The target is the phage gp6-like head-tail connector protein.

Target sequence: MALPEGLLEAVKNYLDITWEDPAGDEKLSGIIARGIKYVDGIAGAEMDYTVEDKPRELLFDYCRYARSNALDEFQKNYLHELLTLQLNQEVASYEAANTDIQ

Starting minibinder: SRRRRLLRELRRDLEAYAGSWLRLSAQLEAAVSPEEVKAARRKLFKLTPSQFIAELRRIRARVGDPARAARISAEIERVAAQAERVKRRKEELQ

The two are predicted to dock like this:
Amino acid sequence: MALPEGLLEAVKNYLDITWEDPAGDEKLSGIIARGIKYVDGIAGAEMDYTVEDKPRELLFDYCRYARSNALDEFQKNYLHELLTLQLNQEVASYEAANTDIQ
Amino acid sequence: SRRRRLLRELRRDLEAYAGSWLRLSAQLEAAVSPEEVKAARRKLFKLTPSQFIAELRRIRARVGDPARAARISAEIERVAAQAERVKRRKEELQ
């Protein structure tokens, strides 16, 4: 799975992982990939995780919770933010589809 | 600008839908097992609104306390009404 350049290291920094652990890196890369699919799925579009914006924040927190086997708590604690991401993207899709109908 | 008004109303309707769900989620967590609420939360983003409302009604049926059951039923119907409002707004924008 090819991750965006620098994303694995950014997540490791967020999680305070400062030691070498190739097996742990492989596991975390899988978590990141699943997190990207999860957040993209809610948004209904591919998000840019290289920009300091809400999708990147959600991905990092997804990874934090996934490492602790607490994804149900992530869904509970971030429900508002996930719904807001989804609604913003729904409105944006209607805006983009109809910009020429003025 | 009719279209700009409809887009503002869609956003407002979506925000109301999200708020209704947040309130309902909290009430369900207090009234039924945490495992049932977790299972429902996993489905929120995978199911259509209609399918998800049906799931909520199924969970509500297991609430034993009549007063809690009535409050949860009212919240489910508010969520259902908001989901229908969102659907109609989207149809107006097409």

All structures here are modelled, and every effect on binding is a computational judgement of the predicted interface, not a measurement.

## Candidate 1

The binder mutations are Arg3→Thr + Leu14→Tyr + Arg42→Ile. In the starting design, the first incumbent, Arg3 hydrogen-bonds to target Asn98, Leu14 rests against target Leu87 and Glu90, and Arg42 forms a salt bridge with target Asp72. The candidate underperforms in silico and is dropped.

Thr3 now meets target Ile101, Tyr14 keeps the leucine's partners and adds a hydrogen bond to target Glu90, and the binder's Ile42 only grazes target Gln75. Binder Leu10 and Lys90 both lose their packing against target Tyr94. The new contacts apparently do not repay those lost, though no single mutation can be blamed.

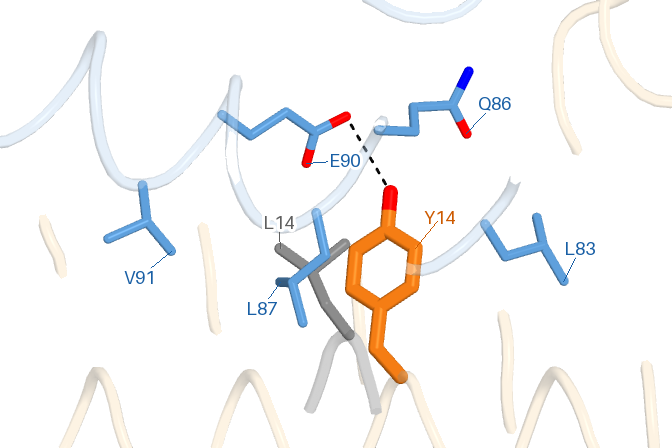
Leu14→Tyr, with the old side chain in gray, the new one in orange, and target residues including Leu87 and Glu90 in blue. Here and below, any dashes link polar atoms that lie close in one sampled model; the description keeps to bonds found in a majority of the models.

## Candidate 2

Leu14→Val + Phe45→Tyr changes the leucine beside target Leu87 and Glu90, and the helix 2 phenylalanine that sits among target Ile42, Leu79, Leu82, Leu83 and Gln86. In silico, the pair underperforms the incumbent by a wide margin.

No reliable bound arrangement emerges. Valine may be too short to reach the leucine's partners, and tyrosine may push a hydroxyl into a mostly nonpolar patch, where burying it would be costly.

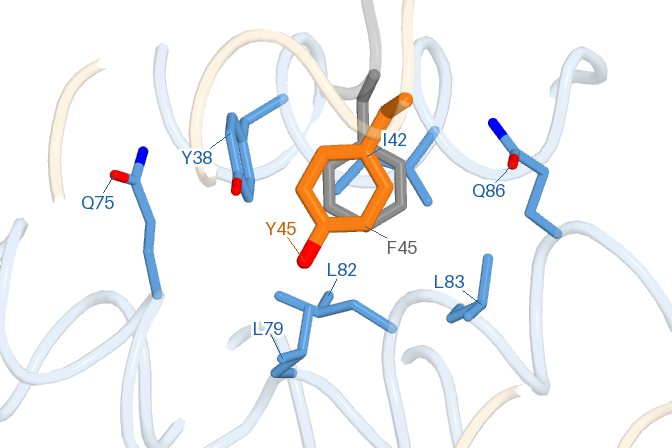
Phe45→Tyr among target residues including Ile42, Leu79, Leu82 and Leu83.

## Candidate 3

Arg3→Asn + Arg11→Trp + Ser25→Val all fall on helix 1. Arg3 hydrogen-bonds to target Asn98, Arg11 lies across target Leu87 and Val91 while hydrogen-bonding to target Asn88, and Ser25 brushes target Leu79. This candidate greatly underperforms in silico.

The binder cannot be placed with confidence. One suspect is Trp11, whose rigid ring is unlikely to reproduce arginine's combination of flexible nonpolar stem and polar tip, but its effect is not isolated.

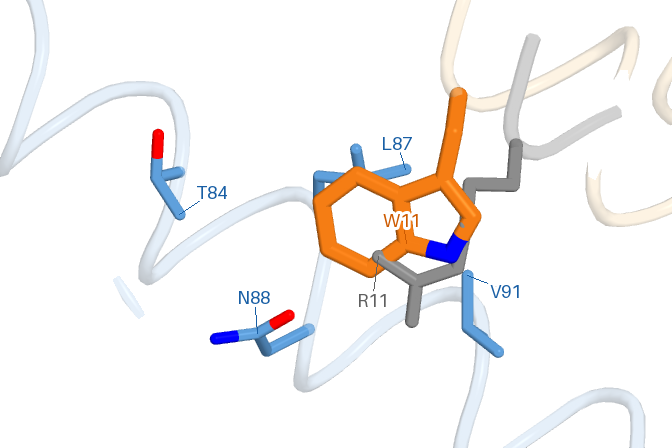
Arg11→Trp with target Thr84, Leu87, Asn88 and Val91.

## Candidate 4

Next is Arg41→Lys + Arg42→Lys + Lys90→Ile. Arg41 leans on target Gln75 and Lys76, Arg42 pairs with target Asp72, and Lys90, on helix 4, pairs with target Glu90 while touching target Tyr94. The result underperforms heavily in silico.

Its docking is too uncertain to assign contacts. Isoleucine cannot form the salt bridge to target Glu90, and the lysines keep arginine's charge without its reach or flat end group. Either difference could contribute.

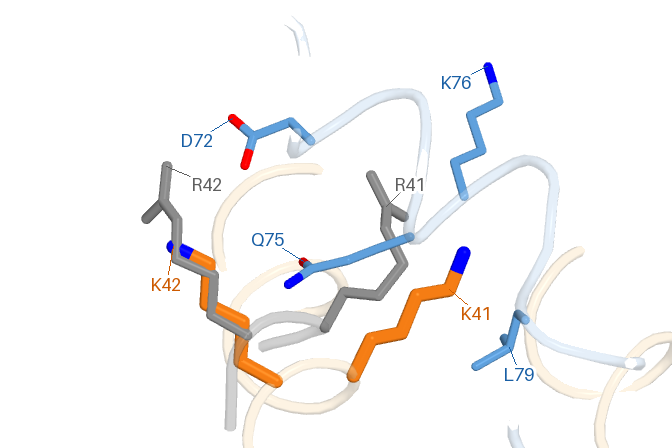
Arg41→Lys + Arg42→Lys with target Asp72, Gln75, Lys76 and Leu79.

## Candidate 5

Ala18→Arg + Phe45→Met replaces an alanine touching target Leu83 and the ring seated in the target's hydrophobic patch. It underperforms the incumbent in silico.

Arg18 still touches target Leu83 and adds a hydrogen bond to target Thr84. Met45 holds target Ile42, Leu82 and Leu83 but lets go of Leu79 and Gln86. A slender methionine probably covers the patch less fully than a ring, although the arginine may carry its own cost.

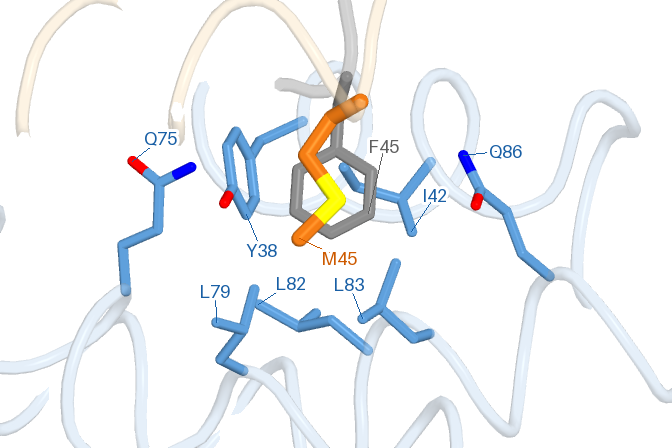
Phe45→Met with target residues including Ile42, Leu79, Leu82, Leu83 and Gln86.

## Candidate 6

Arg3→His + Arg41→Phe + Lys90→Leu alters the side chains that meet, respectively, target Asn98, target Gln75 and Lys76, and target Glu90 and Tyr94. In silico it underperforms severely.

The prediction settles on no dependable complex. As in candidate 4, a nonpolar residue at binder position 90 rules out the salt bridge to target Glu90. Both candidates also replace Arg41, however, so the cause stays open.

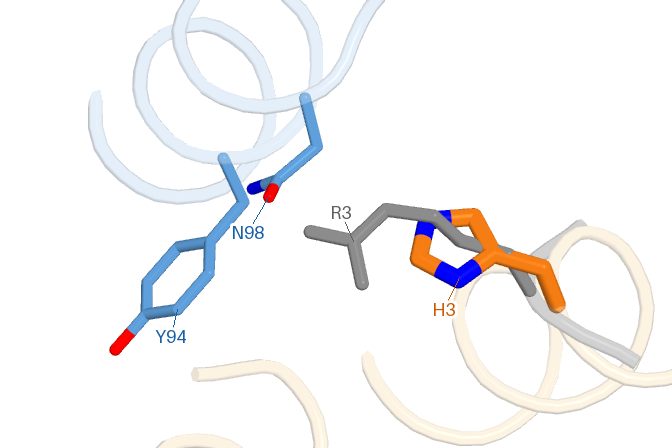
Arg3→His near target Tyr94 and Asn98, with the variant laid onto the incumbent's pose.

## Candidate 7

Leu93→Phe changes a residue near the end of helix 4 that rests on target Tyr94. The candidate roughly matches the incumbent in silico and is not adopted.

Phe93 lies against the same tyrosine. The position seems to accept either an aliphatic or an aromatic side chain, with no evident reward for the ring.

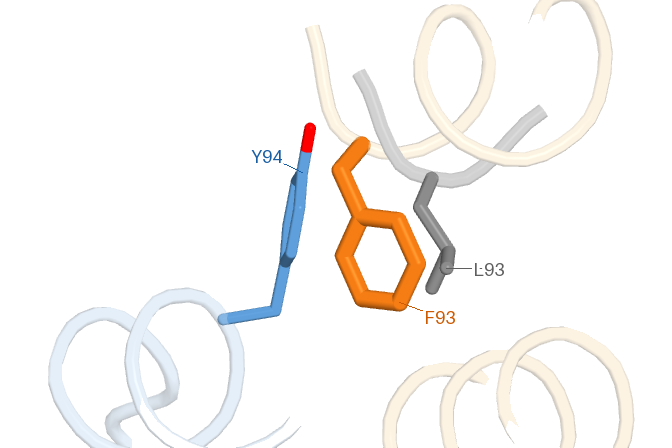
Leu93→Phe beside target Tyr94.

## Candidate 8

Leu7→Phe + Glu29→Asp affects opposite ends of helix 1. Leu7 nestles against target Tyr94 and Glu95, while Glu29 makes only glancing contact with target Lys76. Together they underperform in silico.

The binding mode becomes uncertain. Phenylalanine may be too bulky for the space beside target Tyr94, but an effect of the shorter aspartate cannot be excluded.

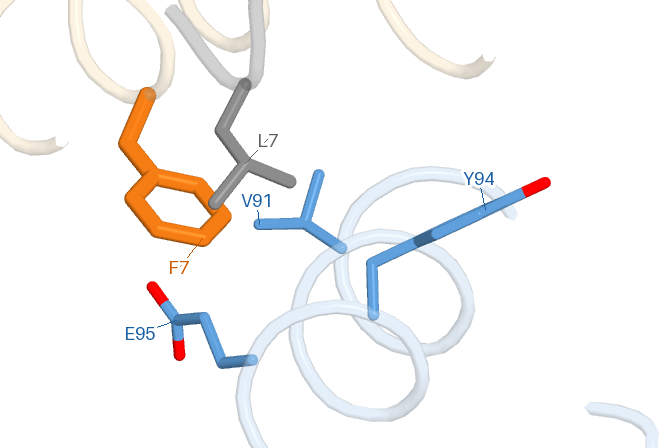
Leu7→Phe with target Val91, Tyr94 and Glu95.

## Candidate 9

Leu14→His + Arg42→Asn + Lys90→Tyr replaces the leucine against target Leu87 and Glu90, along with the salt-bridge partners of target Asp72 and Glu90. The incumbent far outperforms this candidate in silico.

There is no trustworthy placement to inspect. Putting polar histidine against a leucine while removing charge pairs plausibly costs both nonpolar burial and electrostatic attraction.

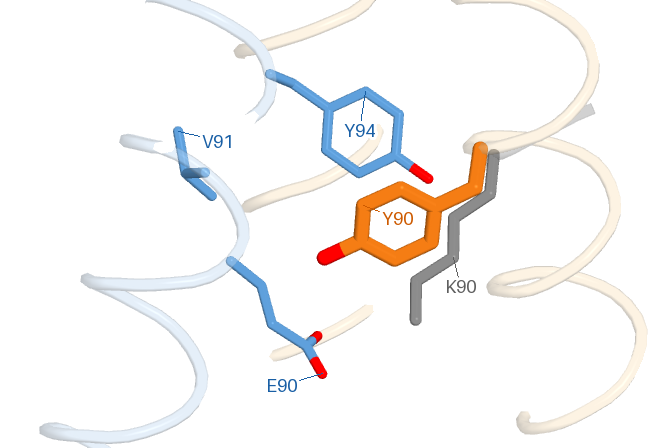
Lys90→Tyr near target Glu90, Val91 and Tyr94, with the variant superimposed on the incumbent's pose.

## Candidate 10

In Leu22→His + Arg42→Leu, the outgoing leucine contacts target Leu79 and His80, and the outgoing arginine pairs with target Asp72. The combination underperforms in silico.

Where the binder sits is left unresolved. Histidine is probably a poorer partner than leucine for nonpolar target Leu79, though its share cannot be separated from that of Leu42.

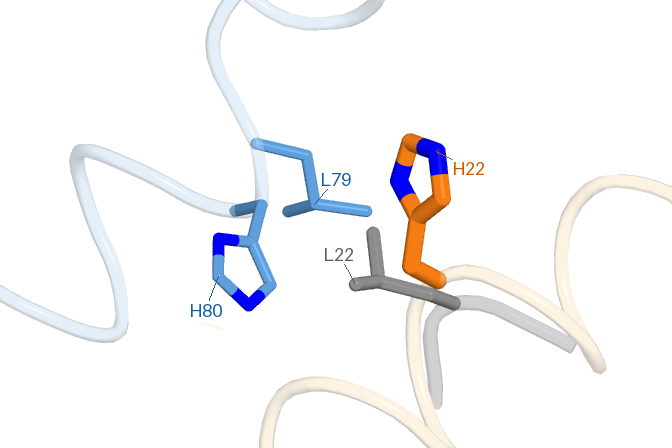
Leu22→His with target Leu79 and His80.

## Candidate 11

Leu10→Tyr acts alone on a helix 1 residue that touches target Tyr94. It underperforms in silico, leaving the starting design as the incumbent.

This one mutation is enough to cast doubt on the bound arrangement. No contacts are available to explain it, but the longer, hydroxyl-tipped ring may not fit where leucine does.

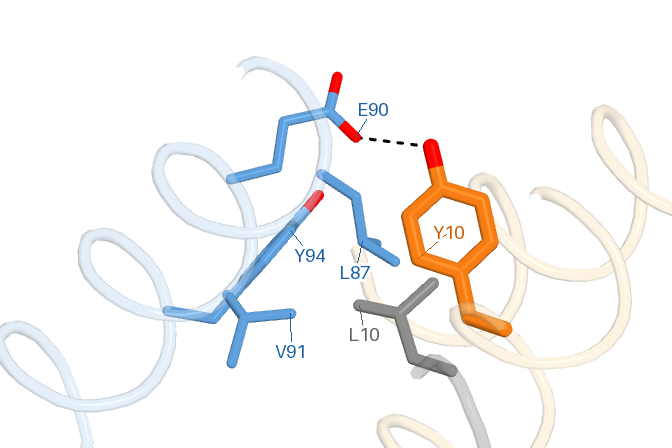
Leu10→Tyr with target Leu87, Glu90, Val91 and Tyr94.

## Candidate 12

Ala30→Glu + Val37→Ala + Ser73→Ala changes residues on helices 1, 2 and 4, none in steady contact with the target. The candidate outperforms the starting design in silico and becomes the incumbent.

The new residues also stay off the target. Elsewhere, binder Lys38 gains a salt bridge with target Asp72, and binder Arg41 leaves target Gln75. Alanine favors helices more than valine or serine does, so the scaffold may be better supported, but the contacts do not establish a cause.

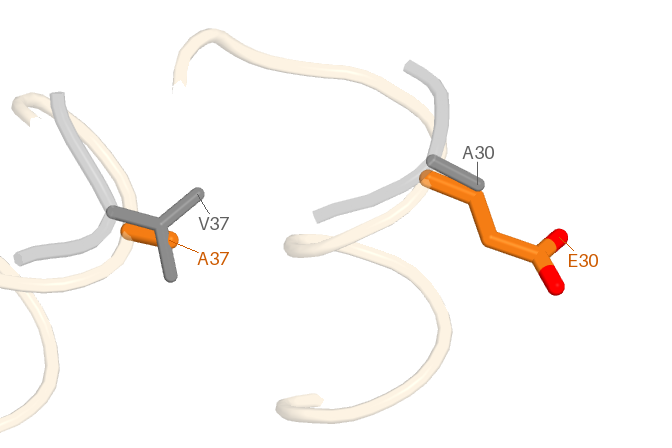
Ala30→Glu + Val37→Ala, with no target residue near enough to draw.

## Candidate 13

Arg3→Asp reverses the charge of a residue that, in the new incumbent, hydrogen-bonds to the backbone of target Tyr94 and lies against target Asn98. In silico, the mutation underperforms.

Asp3 makes neither contact and sits close to target Asp100. Repulsion between the carboxylates, together with the lost hydrogen bond, is the likely explanation.

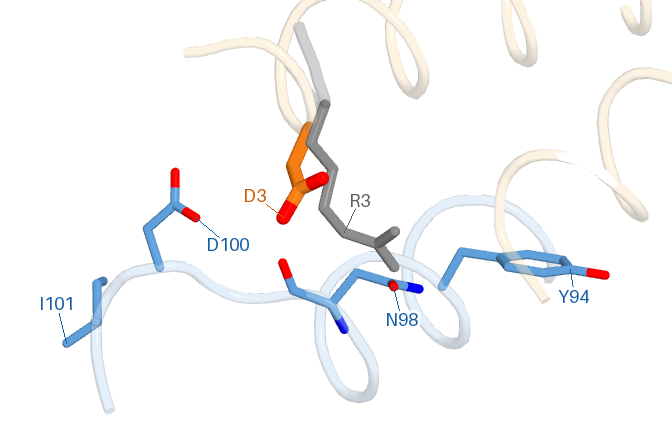
Arg3→Asp with target Tyr94, Asn98, Asp100 and Ile101.

## Candidate 14

Ile59→Met + Arg71→Ile involves positions on helices 3 and 4 that have no consistent target partner. This pair outperforms the incumbent in silico, and both mutations are carried forward.

Neither Met59 nor Ile71 engages the target, so the contacts leave the gain unexplained. A change in how the binder's own helices fit together is one possibility.

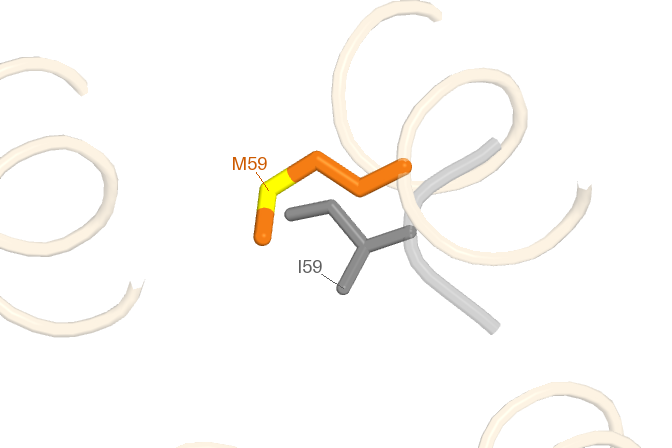
Ile59→Met, with no target residue within drawing distance.

## Candidate 15

Arg41→Trp puts a large aromatic group where arginine rests on target Lys76. The candidate underperforms in silico and is set aside.

Trp41 reaches target Leu79 and makes a backbone hydrogen bond with target Gln75. Binder Glu29 and Lys38 gain salt bridges to target Lys76 and Glu73, respectively, but binder Leu22 loses target Leu83. The bulky ring may shift the binder, trading hydrophobic packing for charge pairs that are worth less in water.

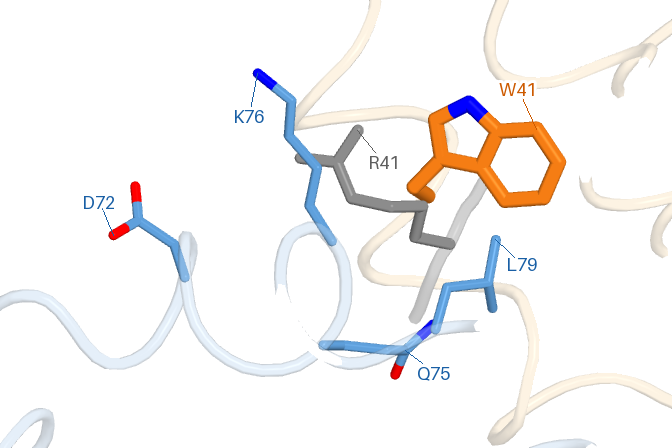
Arg41→Trp with target Asp72, Gln75, Lys76 and Leu79.

## Candidate 16

Leu22→Thr shortens a side chain that spans target Leu79, His80 and Leu83 in the incumbent. It underperforms in silico.

Thr22 touches target His80 and hydrogen-bonds to it, but reaches neither leucine. This suggests that the position's value lies in nonpolar coverage, which a hydrogen bond does not replace.

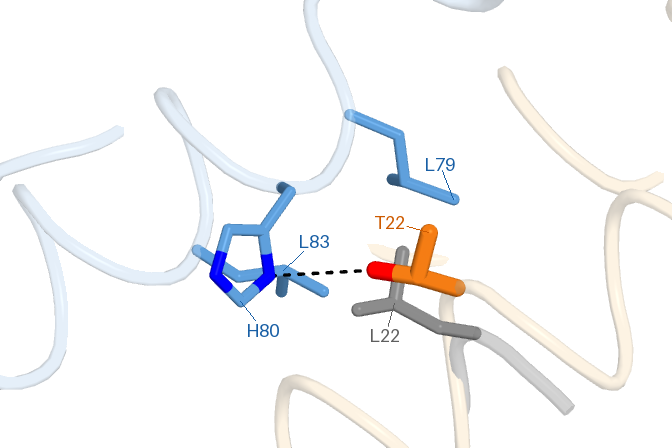
Leu22→Thr with target Leu79, His80 and Leu83.

## Candidate 17

Glu15→Leu + Leu22→His changes a glutamate lying along target Leu87 and the leucine covering target Leu79, His80 and Leu83. The pair underperforms sharply in silico.

Leu15 only skims target Thr84 and Leu87, and His22 retains just target His80. Farther along the helix, binder Leu7 loses target Tyr94 and binder Leu14 loses target Glu90, although binder Leu10 picks up target Val91. Uncovering the target's leucines probably hurts, as with Thr22, and Leu15 may add to the loss.

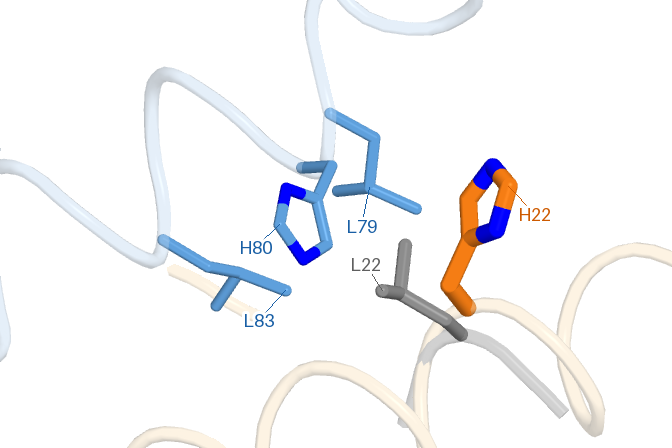
Leu22→His beside target Leu79, His80 and Leu83.

## Candidate 18

Ser25→Phe enlarges a helix 1 residue that scarcely reaches target Leu79. In silico it outperforms the incumbent and takes its place.

Phe25 settles against target Leu79. Binder Ala18 loses contact with target Leu83, and binder Lys38 loses its salt bridge to target Asp72. Covering more of the hydrophobic patch appears to outweigh both losses. The valine tried here in candidate 3 is smaller and comes with other mutations, so it says little about this site.

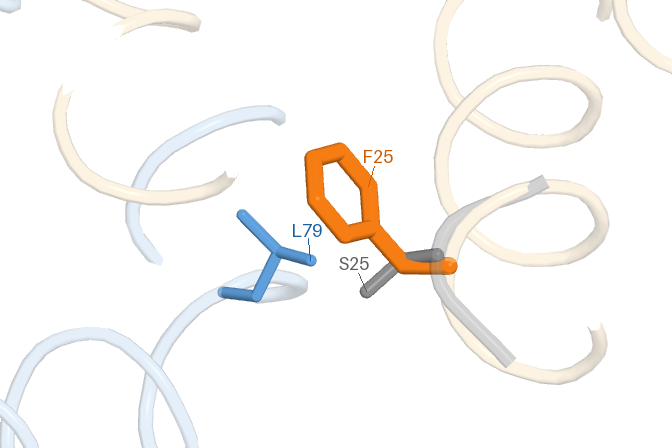
Ser25→Phe beside target Leu79.

## Candidate 19

Glu15→Met + Lys38→Asn + Arg42→Glu replaces the glutamate on target Leu87 and the basic residues that meet target Asp72, Lys38 by packing and Arg42 by a salt bridge. The candidate is about level with the incumbent in silico and is not kept.

Met15 maintains contact with target Leu87, while Asn38 and Glu42 merely brush target Asp72 and Gln75, respectively. The salt bridge thus looks dispensable, unless methionine is compensating for its loss.

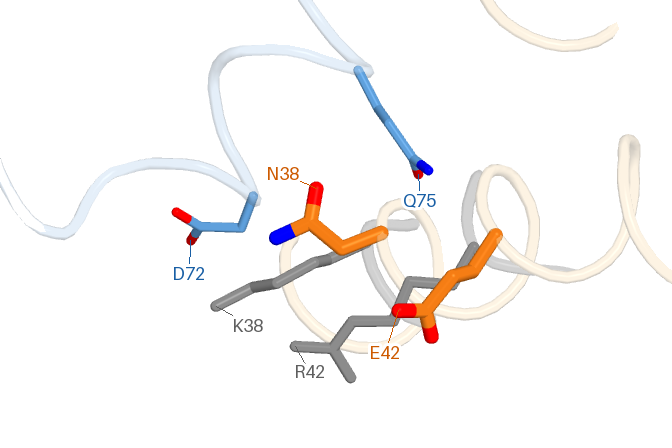
Arg42→Glu + Lys38→Asn with target Asp72 and Gln75.

## The resulting design

The best design is candidate 18, which carries Ser25→Phe + Ala30→Glu + Val37→Ala + Ile59→Met + Arg71→Ile + Ser73→Ala. It far outperforms the starting design in silico, and its interface is predicted with confidence. Of the new residues, only Phe25 steadily touches the target.

Final sequence: SRRRRLLRELRRDLEAYAGSWLRLFAQLEEAVSPEEAKAARRKLFKLTPSQFIAELRRMRARVGDPARAAIIAAEIERVAAQAERVKRRKEELQ

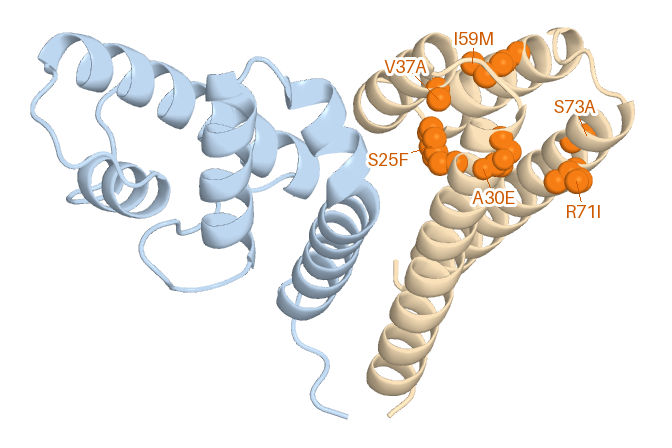
The whole final complex, with the target in pale blue, the binder in pale orange, and side chains that differ from the start as orange spheres.

## What this target wants

The predictions favor broad nonpolar coverage of target Ile42, Leu79, Leu82 and Leu83, supplied by binder Phe45, Leu22 and Phe25. Single mutations support leucine over threonine at position 22 and phenylalanine over serine at 25. The case for Phe45 rests on its contacts and on combined mutations.

Along target Leu87 to Glu95, the favored design keeps leucines at binder positions 7, 10 and 14, while position 93 accepts leucine or phenylalanine. Long basic side chains complete this stretch: Arg3 bonds to the backbone of target Tyr94, Arg11 to target Asn88, and Lys90 to target Glu90, though only Arg3 is tested alone. On helix 2, arginine is preferred to tryptophan at position 41, whereas the pairing with target Asp72 seems negotiable. Positions away from the interface can also improve predicted binding.

The predictions argue against polar residues at binder position 22, an acid at 3, tyrosine at 10 and, less certainly, rings at 7, 11 and 14. They also disfavor gaining a hydrogen bond or salt bridge at the expense of packing on target Leu79 and Leu83.